A tryptophan, with its broad aromatic ring, sits on a helix at the binding site of the Pseudomonas formate dehydrogenase accessory sulfurtransferase FdhD, the target for this 86-residue minibinder. All structures and outcomes here are model predictions, so experiments could show something different.

Target sequence: GLFDALAQALPPAEHLQGLRERIEQAQHMARSSGALHAALYFDEQGEVRLCQEDIGRHNALDKLIGALLQAGIDGSQGFTVVTSRCSLELIHKAVRARLGTLVSLSAPTALTVQWANKHRLNLIHVPHRSAPRIYSPV

Starting binder: SEEEDAEKEAIVEKFFAIFHKLDDANLTFEQYADVLTYEVGQVATKKMKEFAYLVVKDQVEDWFDDDDEDAKQAYFKYLKNFVDSS

In silico complex, binder last:
């Protein structure tokens, strides 16, 4: 069914190095105002392939999911980054879109971690000044 | 349990739909709170009301993240007490 659990290997640690700078560069190339939320897709080689921006955080992710479909990219490979707060709704959208790994720049809540684990969505937080933390799988 | 998981999924879907419907209506926070409290009250069991409270809190913080922090915290306290007393 639509909610079948996805199992993806975690991205290699080197694909998460310098992630904030790579996000900034991708948004700069899109000529963003700097006030927009972004959702980005990084492929299996750790390279950014898509960067979608919107004033609304949910819209940015919806745009990314649409762009993945239009490009024929399998979102269960690679990883998706959101620059906004990692809300339950964003987790739910990622699960329904069959994304394999979601990377958040903000700490997830206990509720979002429980939901990601239940649906076998990899969930990683990349803090500003410390090592990435894996919240799913646990 | 599978039944419990199905109940939680239904609650999540219900409250997401409510939030999107209310956003289309351009309601104030207080109007949202009234509708959300009523809908939490309709959840069948106290255990599932407790889960619904967590979903509502997450949604309110998501959709109203930049203002009325005192009002949001007062509402969360009110809703928690509402659930605890049910």
């Amino acid at each position: 069914g639509l909610f079948d659990a996805l199992a993806q290997a975690l991205p290699p640690a080197e694909h998460l190095q310098g992630l904030r700078e790579r996000i900034e560069q991708a948004q700069h190339m899109a000529r963003s105002s700097g006030a927009l939320h972004a959702a980005l897709y990084f492929d299996e080689q750790g390279e950014v392939r898509l960067c979608q921006e919107d004033i609304g955080r949910h819209n940015a992710l919806d745009k990314l999911i649409g762009a993945l479909l239009q490009a024929g990219i399998d979102g269960s490979q690679g990883f998706t980054v959101v620059t906004s707060r990692c809300s339950l709704e964003l987790i739910h959208k990622a699960v329904r879109a069959r994304l394999g790994t979601l990377v958040s720049l903000s700490a997830p809540t206990a509720l979002t971690v429980q939901w990601a684990n239940k649906h076998r969505l990899n969930l990683i937080h990349v803090p500003h000044r410390s090592a990435p933390r894996i919240y799913s799988p646990v | 349990s599978e039944e419990e998981d199905a109940e939680k999924e239904a609650i999540v879907e219900k409250f997401f739909a409510i939030f999107h419907k209310l956003d289309d209506a351009n309601l104030t926070f207080e109007q949202y709170a009234d509708v959300l409290t009523y809908e939490v009250g309709q959840v069948a069991t106290k255990k599932m009301k407790e889960f619904a409270y967590l979903v509502v809190k997450d949604q309110v913080e998501d959709w109203f993240d930049d203002d009325d922090e005192d009002a949001k915290q007062a509402y969360f306290k009110y809703l928690k007490n509402f659930v605890d007393s049910s």

That tryptophan is W115, part of a site that mixes leucines with charged and polar residues. At the start, the binder's helix 1 runs past target K118, W115, R96, H92, E89 and L88, while helix 3 meets L111, L88, S87, H58 and R57. Each step edits the binder and is compared with the working design, the best so far.

## Step 1: Position 59

What does Q59M do in helix 3?

Prediction: It performs on a par with the working design in silico. The glutamine only grazes target E89, and methionine finds no lasting partner. Binder D62 loses its hydrogen bond to target H58 and its contact with S87, but also moves clear of the like-charged E89. The edit is not kept.

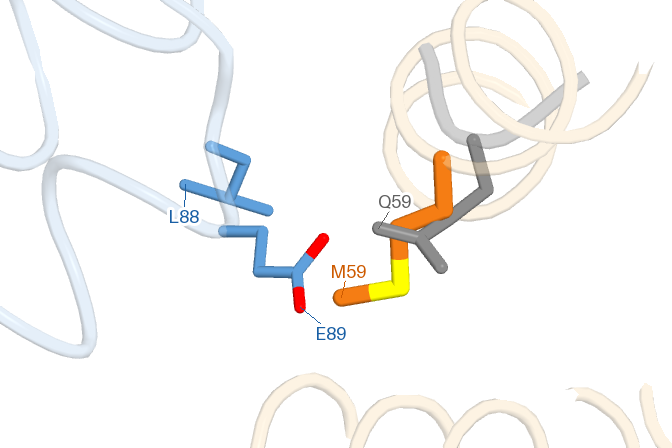
Q59M near target L88 and E89, with the old side chain gray, the new one orange and target residues blue. Throughout, dashed lines are the polar contacts of just the one model drawn; some don't hold up in repeat predictions, and the text doesn't count them.

## Step 2: Position 16

How does F16I fare in helix 1?

Prediction: It underperforms in silico and is dropped. The phenylalanine lies against target L88, E89 and H92, whereas the isoleucine variant cannot be placed reliably. A smaller side chain may fill this space less well in the present design.

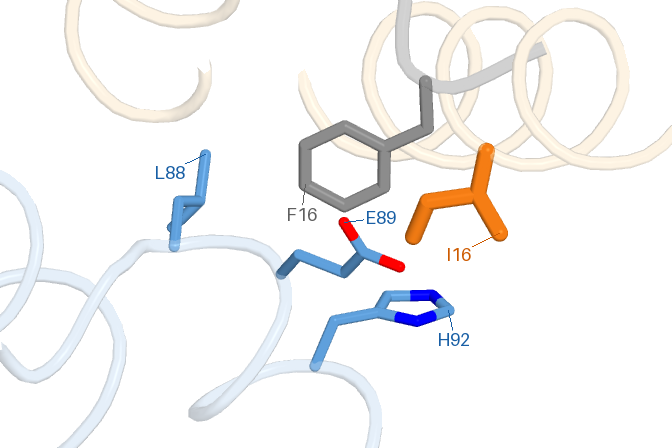
F16I beside target L88, E89 and H92.

## Step 3: Positions 16 and 58

What happens with F16I+D58E?

Prediction: The pair underperforms by a wide margin, and its placement is uncertain. Binder D58, in helix 3, touches target L88 and hydrogen-bonds to its backbone. Since F16I alone costs less, glutamate probably adds to the damage, perhaps by being too long for that bond.

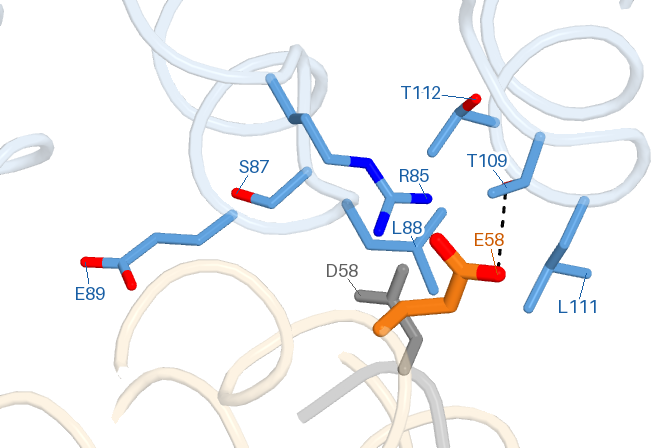
D58E with target S87, L88 and L111.

## Step 4: Positions 9 and 59

Does E9L+Q59M change the picture?

Prediction: In silico, it outperforms the working design and replaces it. In helix 1, E9 only skims target F3, H92, W115 and H119, while leucine settles against W115. Binder D58 also gains contact with target S87. M59 still has no steady partner and made no difference alone, so the gain probably comes from leucine covering part of the aromatic ring.

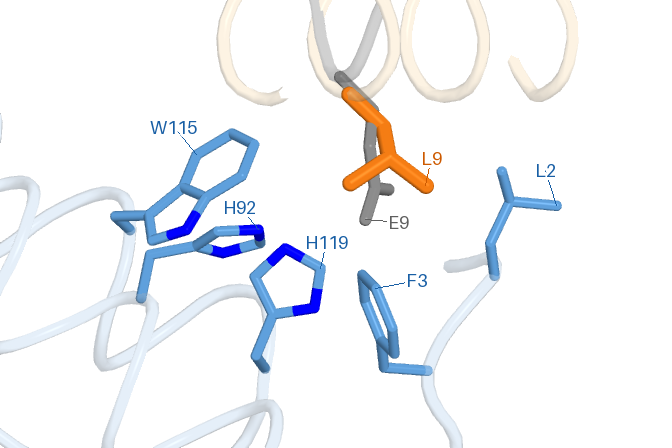
E9L among target F3, H92, W115 and H119.

## Step 5: Positions 9 and 54

What comes of L9M+L54W?

Prediction: This variant underperforms, so L9 and L54 stay. Methionine keeps the contact with target W115 and reaches H92. In helix 3, tryptophan makes only glancing contact with target L111, as leucine did, and binder D58 slips off S87. Neither edit can be singled out as the cause.

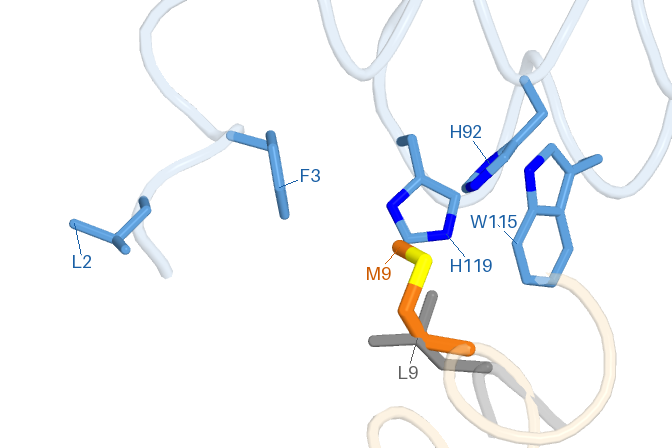
L9M near target H92 and W115.

## Step 6: Position 61

How does the charge reversal E61K fare?

Prediction: It underperforms severely in silico and is discarded. E61, in helix 3, sits just within reach of target R85. The lysine variant has no dependable placement, possibly because it brings a positive charge toward that arginine.

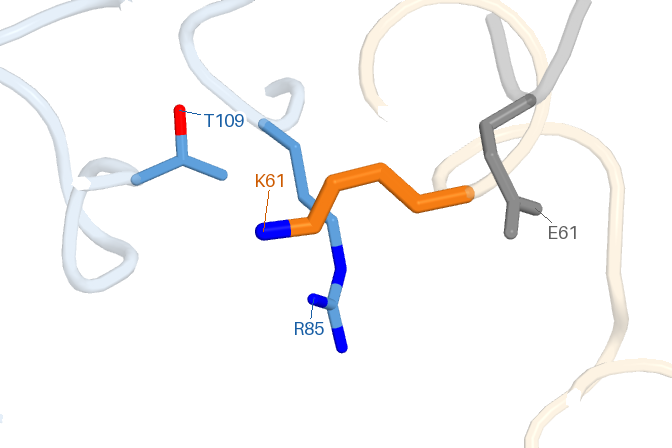
E61K near target R85 and T109.

## Step 7: Positions 54 and 62

What follows from L54F+D62T in helix 3?

Prediction: The edits together underperform and are set aside. Phenylalanine, like leucine, hardly meets target L111. Threonine keeps the backbone hydrogen bond to target R57 and still touches S87, but loses the aspartate's salt bridge to R57 and hydrogen bonds to H58 and S87. Those losses plausibly outweigh the relief of removing a negative charge near E89, though L54F may contribute.

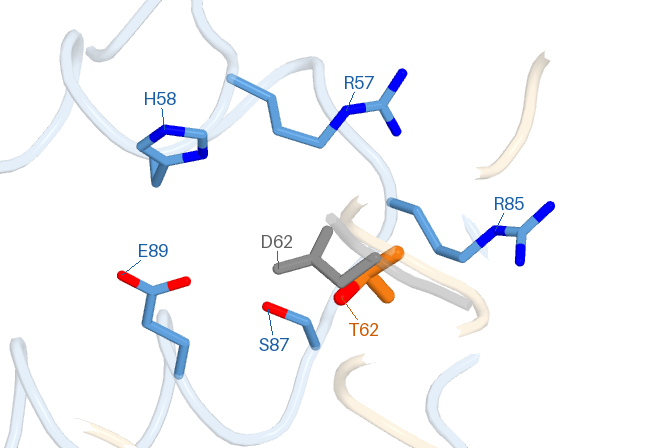
D62T with target R57, H58, S87 and E89.

## Step 8: Position 61

What about E61T?

Prediction: It roughly matches the working design, which stays unchanged. Both side chains only brush target R85, and binder D62 shifts much as in step 1. Set beside E61K, this suggests that the negative charge is dispensable here, while a positive one is unwelcome.

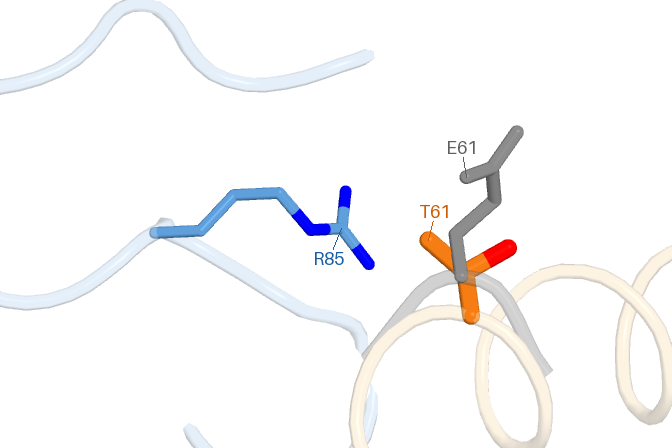
E61T beside target R85.

## Step 9: Positions 8 and 12

How does helix 1 take K8L+V12T?

Prediction: The result underperforms heavily in silico, with no trustworthy model of the complex. Binder K8 scarcely contacts target W115, but V12 nestles against H92 and W115. Putting a hydroxyl in place of a methyl between those rings could be costly, although K8L may share the blame.

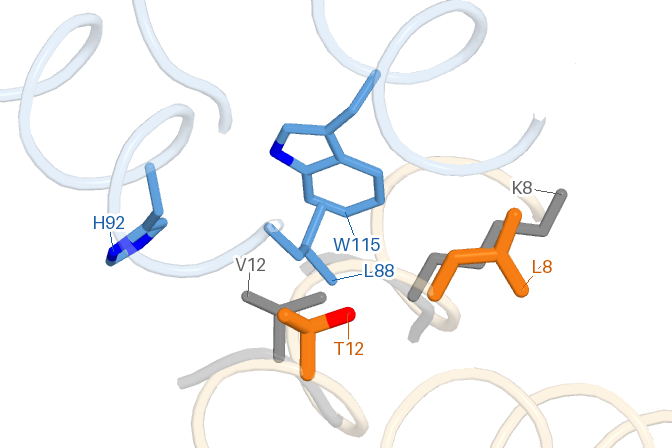
K8L and V12T near target L88, H92 and W115.

## Step 10: Position 8

What is the effect of K8E?

Prediction: It outperforms in silico and joins the working design. Where lysine only grazed target W115, glutamate lies along the ring and forms a salt bridge with K118. Matching the target's positive charge likely explains the gain, which comes even though binder D58 loses contact with S87.

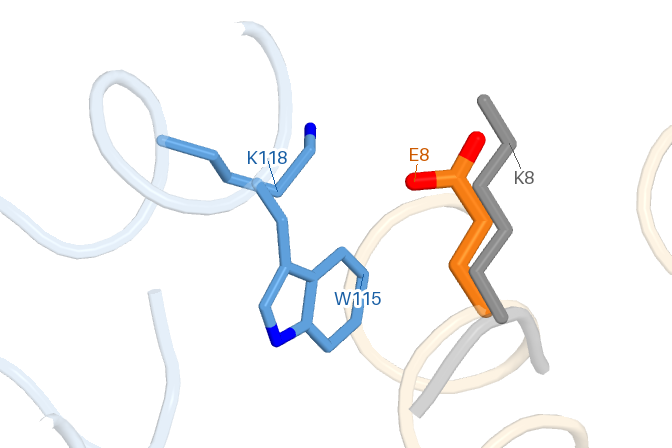
K8E with target W115 and K118.

## Step 11: Position 9

How does L9Q compare?

Prediction: Glutamine underperforms, and leucine stays. L9 now rests against both target F3 and W115, and glutamine trades these contacts for a hydrogen bond to H119. That bond apparently does not repay the lost contact with the aromatic rings.

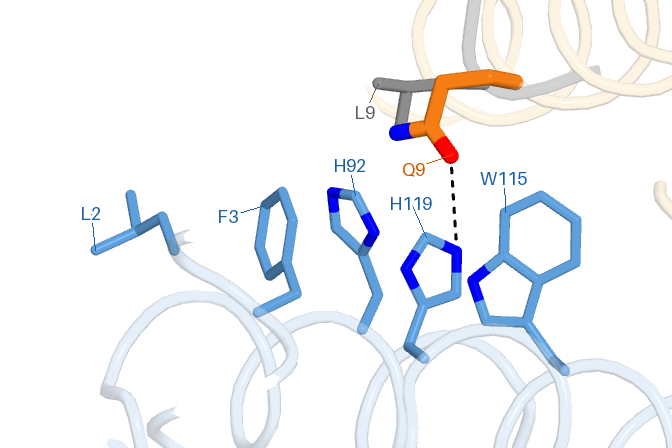
L9Q among target F3, W115 and H119.

## Step 12: Positions 16 and 61

What does F16W+E61P bring?

Prediction: It underperforms by a large margin and cannot be positioned with confidence. Tryptophan may crowd target L88, E89 and H92, where phenylalanine fits. Proline may distort helix 3 near target R85. Either could account for the result.

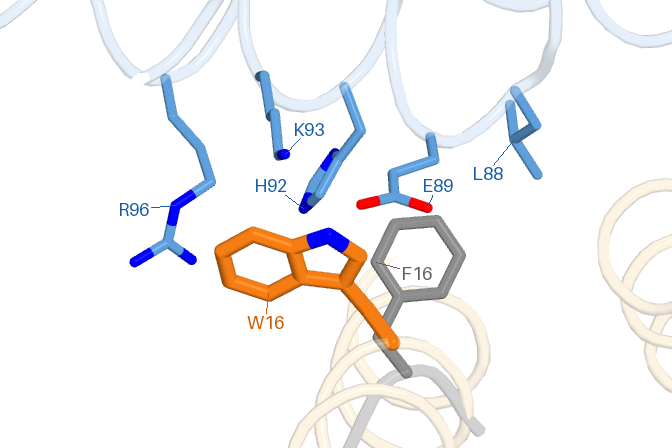
F16W beside target L88, E89 and H92.

## Step 13: Positions 13 and 16

Where does E13I+F16Y lead?

Prediction: In silico it underperforms sharply, and how it sits on the target is unclear. Binder E13, in helix 1, hydrogen-bonds to target H92 and forms a salt bridge with R96, which isoleucine cannot do. Tyrosine also adds a hydroxyl to the ring lying against L88, E89 and H92. Losing E13 is a plausible cause, but it is not tested alone.

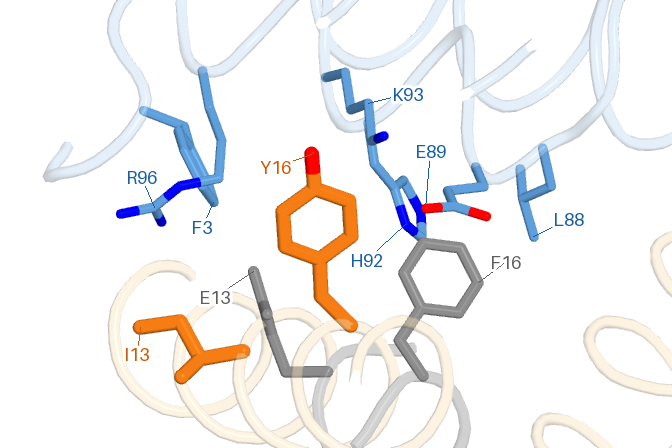
E13I and F16Y with target L88, E89, H92 and R96.

## Step 14: Positions 51 and 61

How does F51V+E61D fare in helix 3?

Prediction: This pair underperforms markedly and is not adopted. Binder F51 leans on target W115 in the working design, and valine loses that contact. Aspartate gains a salt bridge with target R85, while binder E13 loses its bridge to R96. Removing the large ring beside W115 may cost more than the new charge pair supplies.

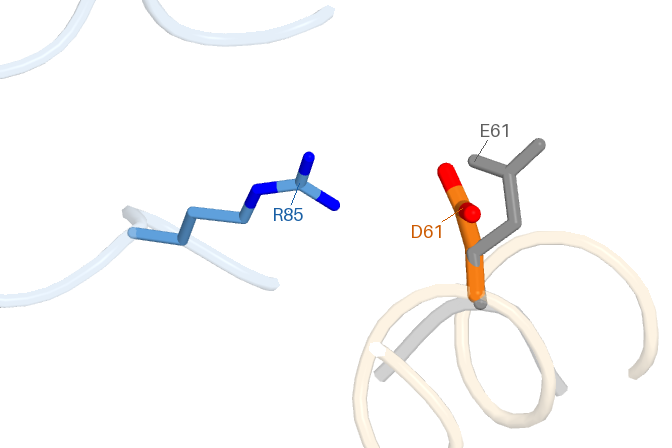
E61D beside target R85.

## Step 15: Positions 8 and 58

What results from E8W+D58T?

Prediction: The variant greatly underperforms, leaving its placement in doubt. Tryptophan cannot make E8's salt bridge with target K118. Threonine replaces an aspartate that hydrogen-bonds to the L88 backbone and touches L88 and L111. With both changed, their separate costs are unknown.

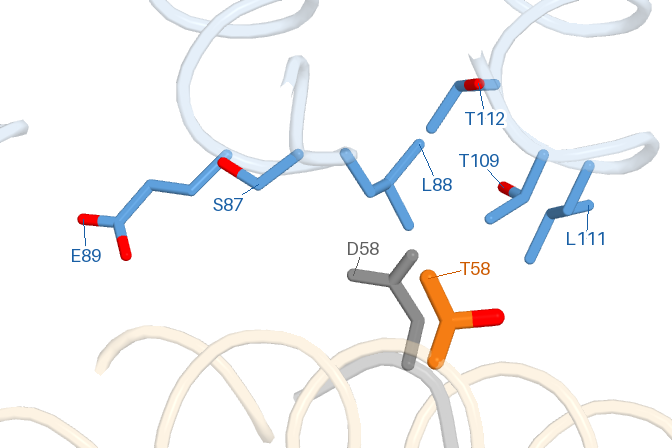
D58T near target S87, L88 and L111.

## Step 16: Position 9

What does L9K do?

Prediction: Lysine underperforms by a long way in silico and is rejected. It keeps leucine's contact with target F3 but leaves W115. As with glutamine, losing W115 may matter, and a positive charge on the helix that also faces target R96 and K118 could add to the penalty.

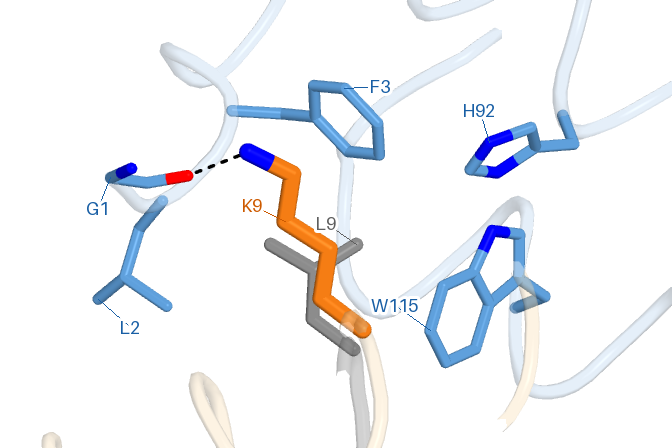
L9K near target F3 and W115.

## Step 17: Positions 9 and 63

How about L9E+W63Y?

Prediction: It comes out level with the working design and is not carried forward. Glutamate loses target F3 but, unlike the starting E9, lies firmly against W115. In helix 3, tyrosine preserves W63's hydrogen bond to target E89, and binder D5 gains a backbone hydrogen bond to K118. Contact with W115 may thus matter more than having leucine itself, though the other changes could mask a cost.

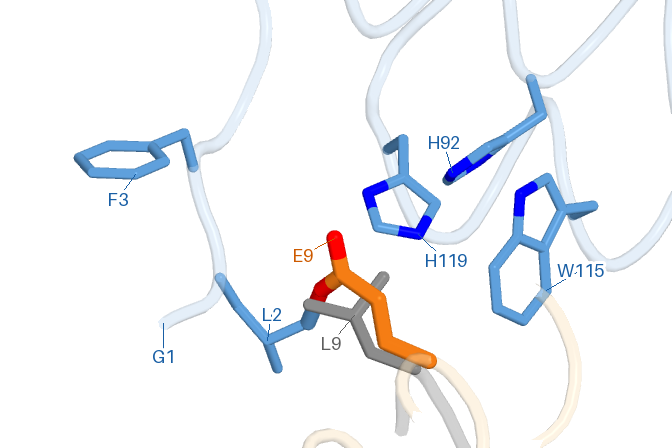
L9E near target F3 and W115.

## Step 18: Positions 16 and 82

What happens with F16I+F82L?

Prediction: The combination outperforms in silico and becomes the working design. Isoleucine keeps target E89 and H92 but gives up L88, and binder L9 loses F3. Position 82, in helix 4, has no steady target contact before or after. These contacts do not explain the gain. F16I underperformed in step 2, so its effect may depend on F82L or on the edits adopted since.

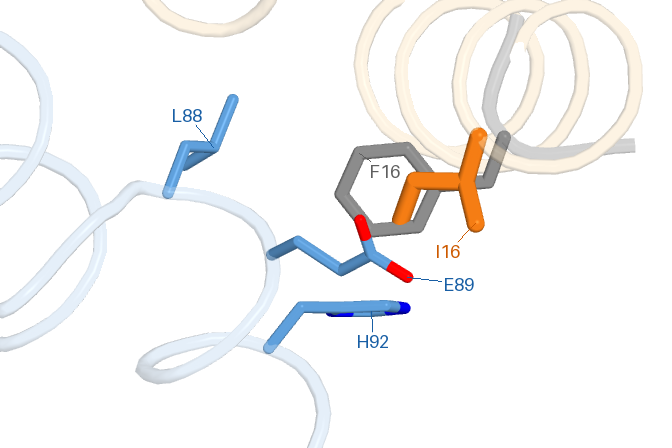
F16I with target L88, E89 and H92.

## Step 19: Position 63

What difference does W63T make?

Prediction: Performance is essentially unchanged, and W63 stays. Threonine loses the hydrogen bond to target E89 and only brushes R57, suggesting that the large ring and its bond contribute little here.

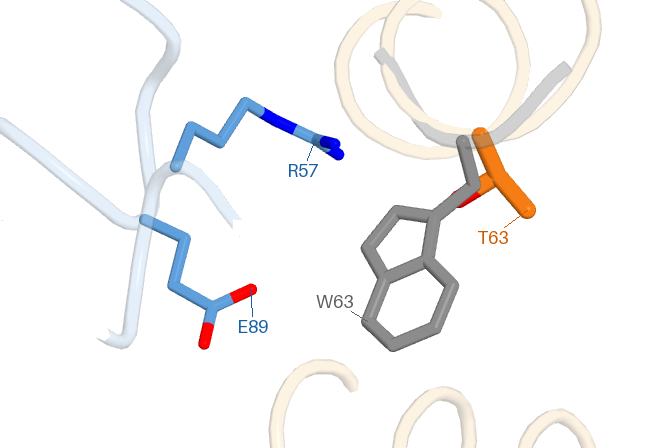
W63T near target R57 and E89.

## The resulting design

The best design is the one from step 18, carrying K8E+E9L+F16I+Q59M+F82L. It far outperforms the start in silico, and its interface is predicted with confidence.

Final binder: SEEEDAEELAIVEKFIAIFHKLDDANLTFEQYADVLTYEVGQVATKKMKEFAYLVVKDMVEDWFDDDDEDAKQAYFKYLKNLVDSS

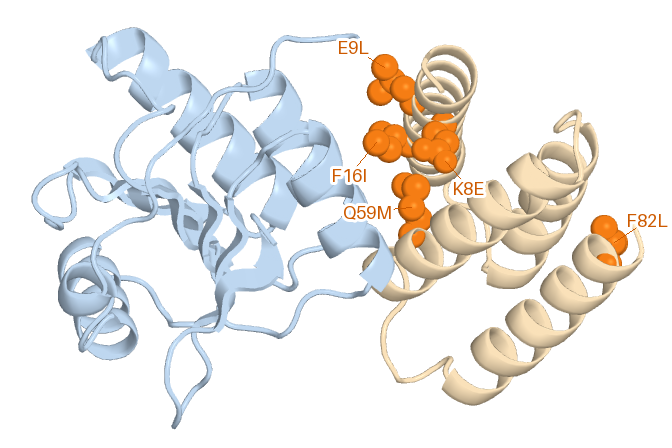
The whole final complex, with the target pale blue, the binder pale orange and side chains that differ from the start as orange spheres.

## What the target wants

The predictions favor close contact around target W115, supplied by binder L9, V12 and F51 together with E8. Leucine is the best-supported choice at position 9, where glutamine and especially lysine fare poorly. Binder V12, V55 and D58 cover target L88. Position 16 suits a nonpolar side chain against target E89 and H92, with phenylalanine or isoleucine preferred according to the rest of the design.

Around these contacts, the predictions favor acids facing the target's positive charges: binder D5 and E8 at K118, E13 at R96 and D62 at R57. The models also retain hydrogen bonds from binder D58 to the target's L88 backbone and from H20 to E89. Among the acids, the clearest evidence is for E8, since D5 is untested and the others change only in paired edits.

Positions 59 and 63 appear tolerant, and 61 accepts threonine. The predictions argue against lysine at 8, 9 or 61 and, less certainly, against a polar residue at 12, a small one at 51, larger rings at 16, aromatic rings at 54 and replacing the acids at 13, 58 or 62.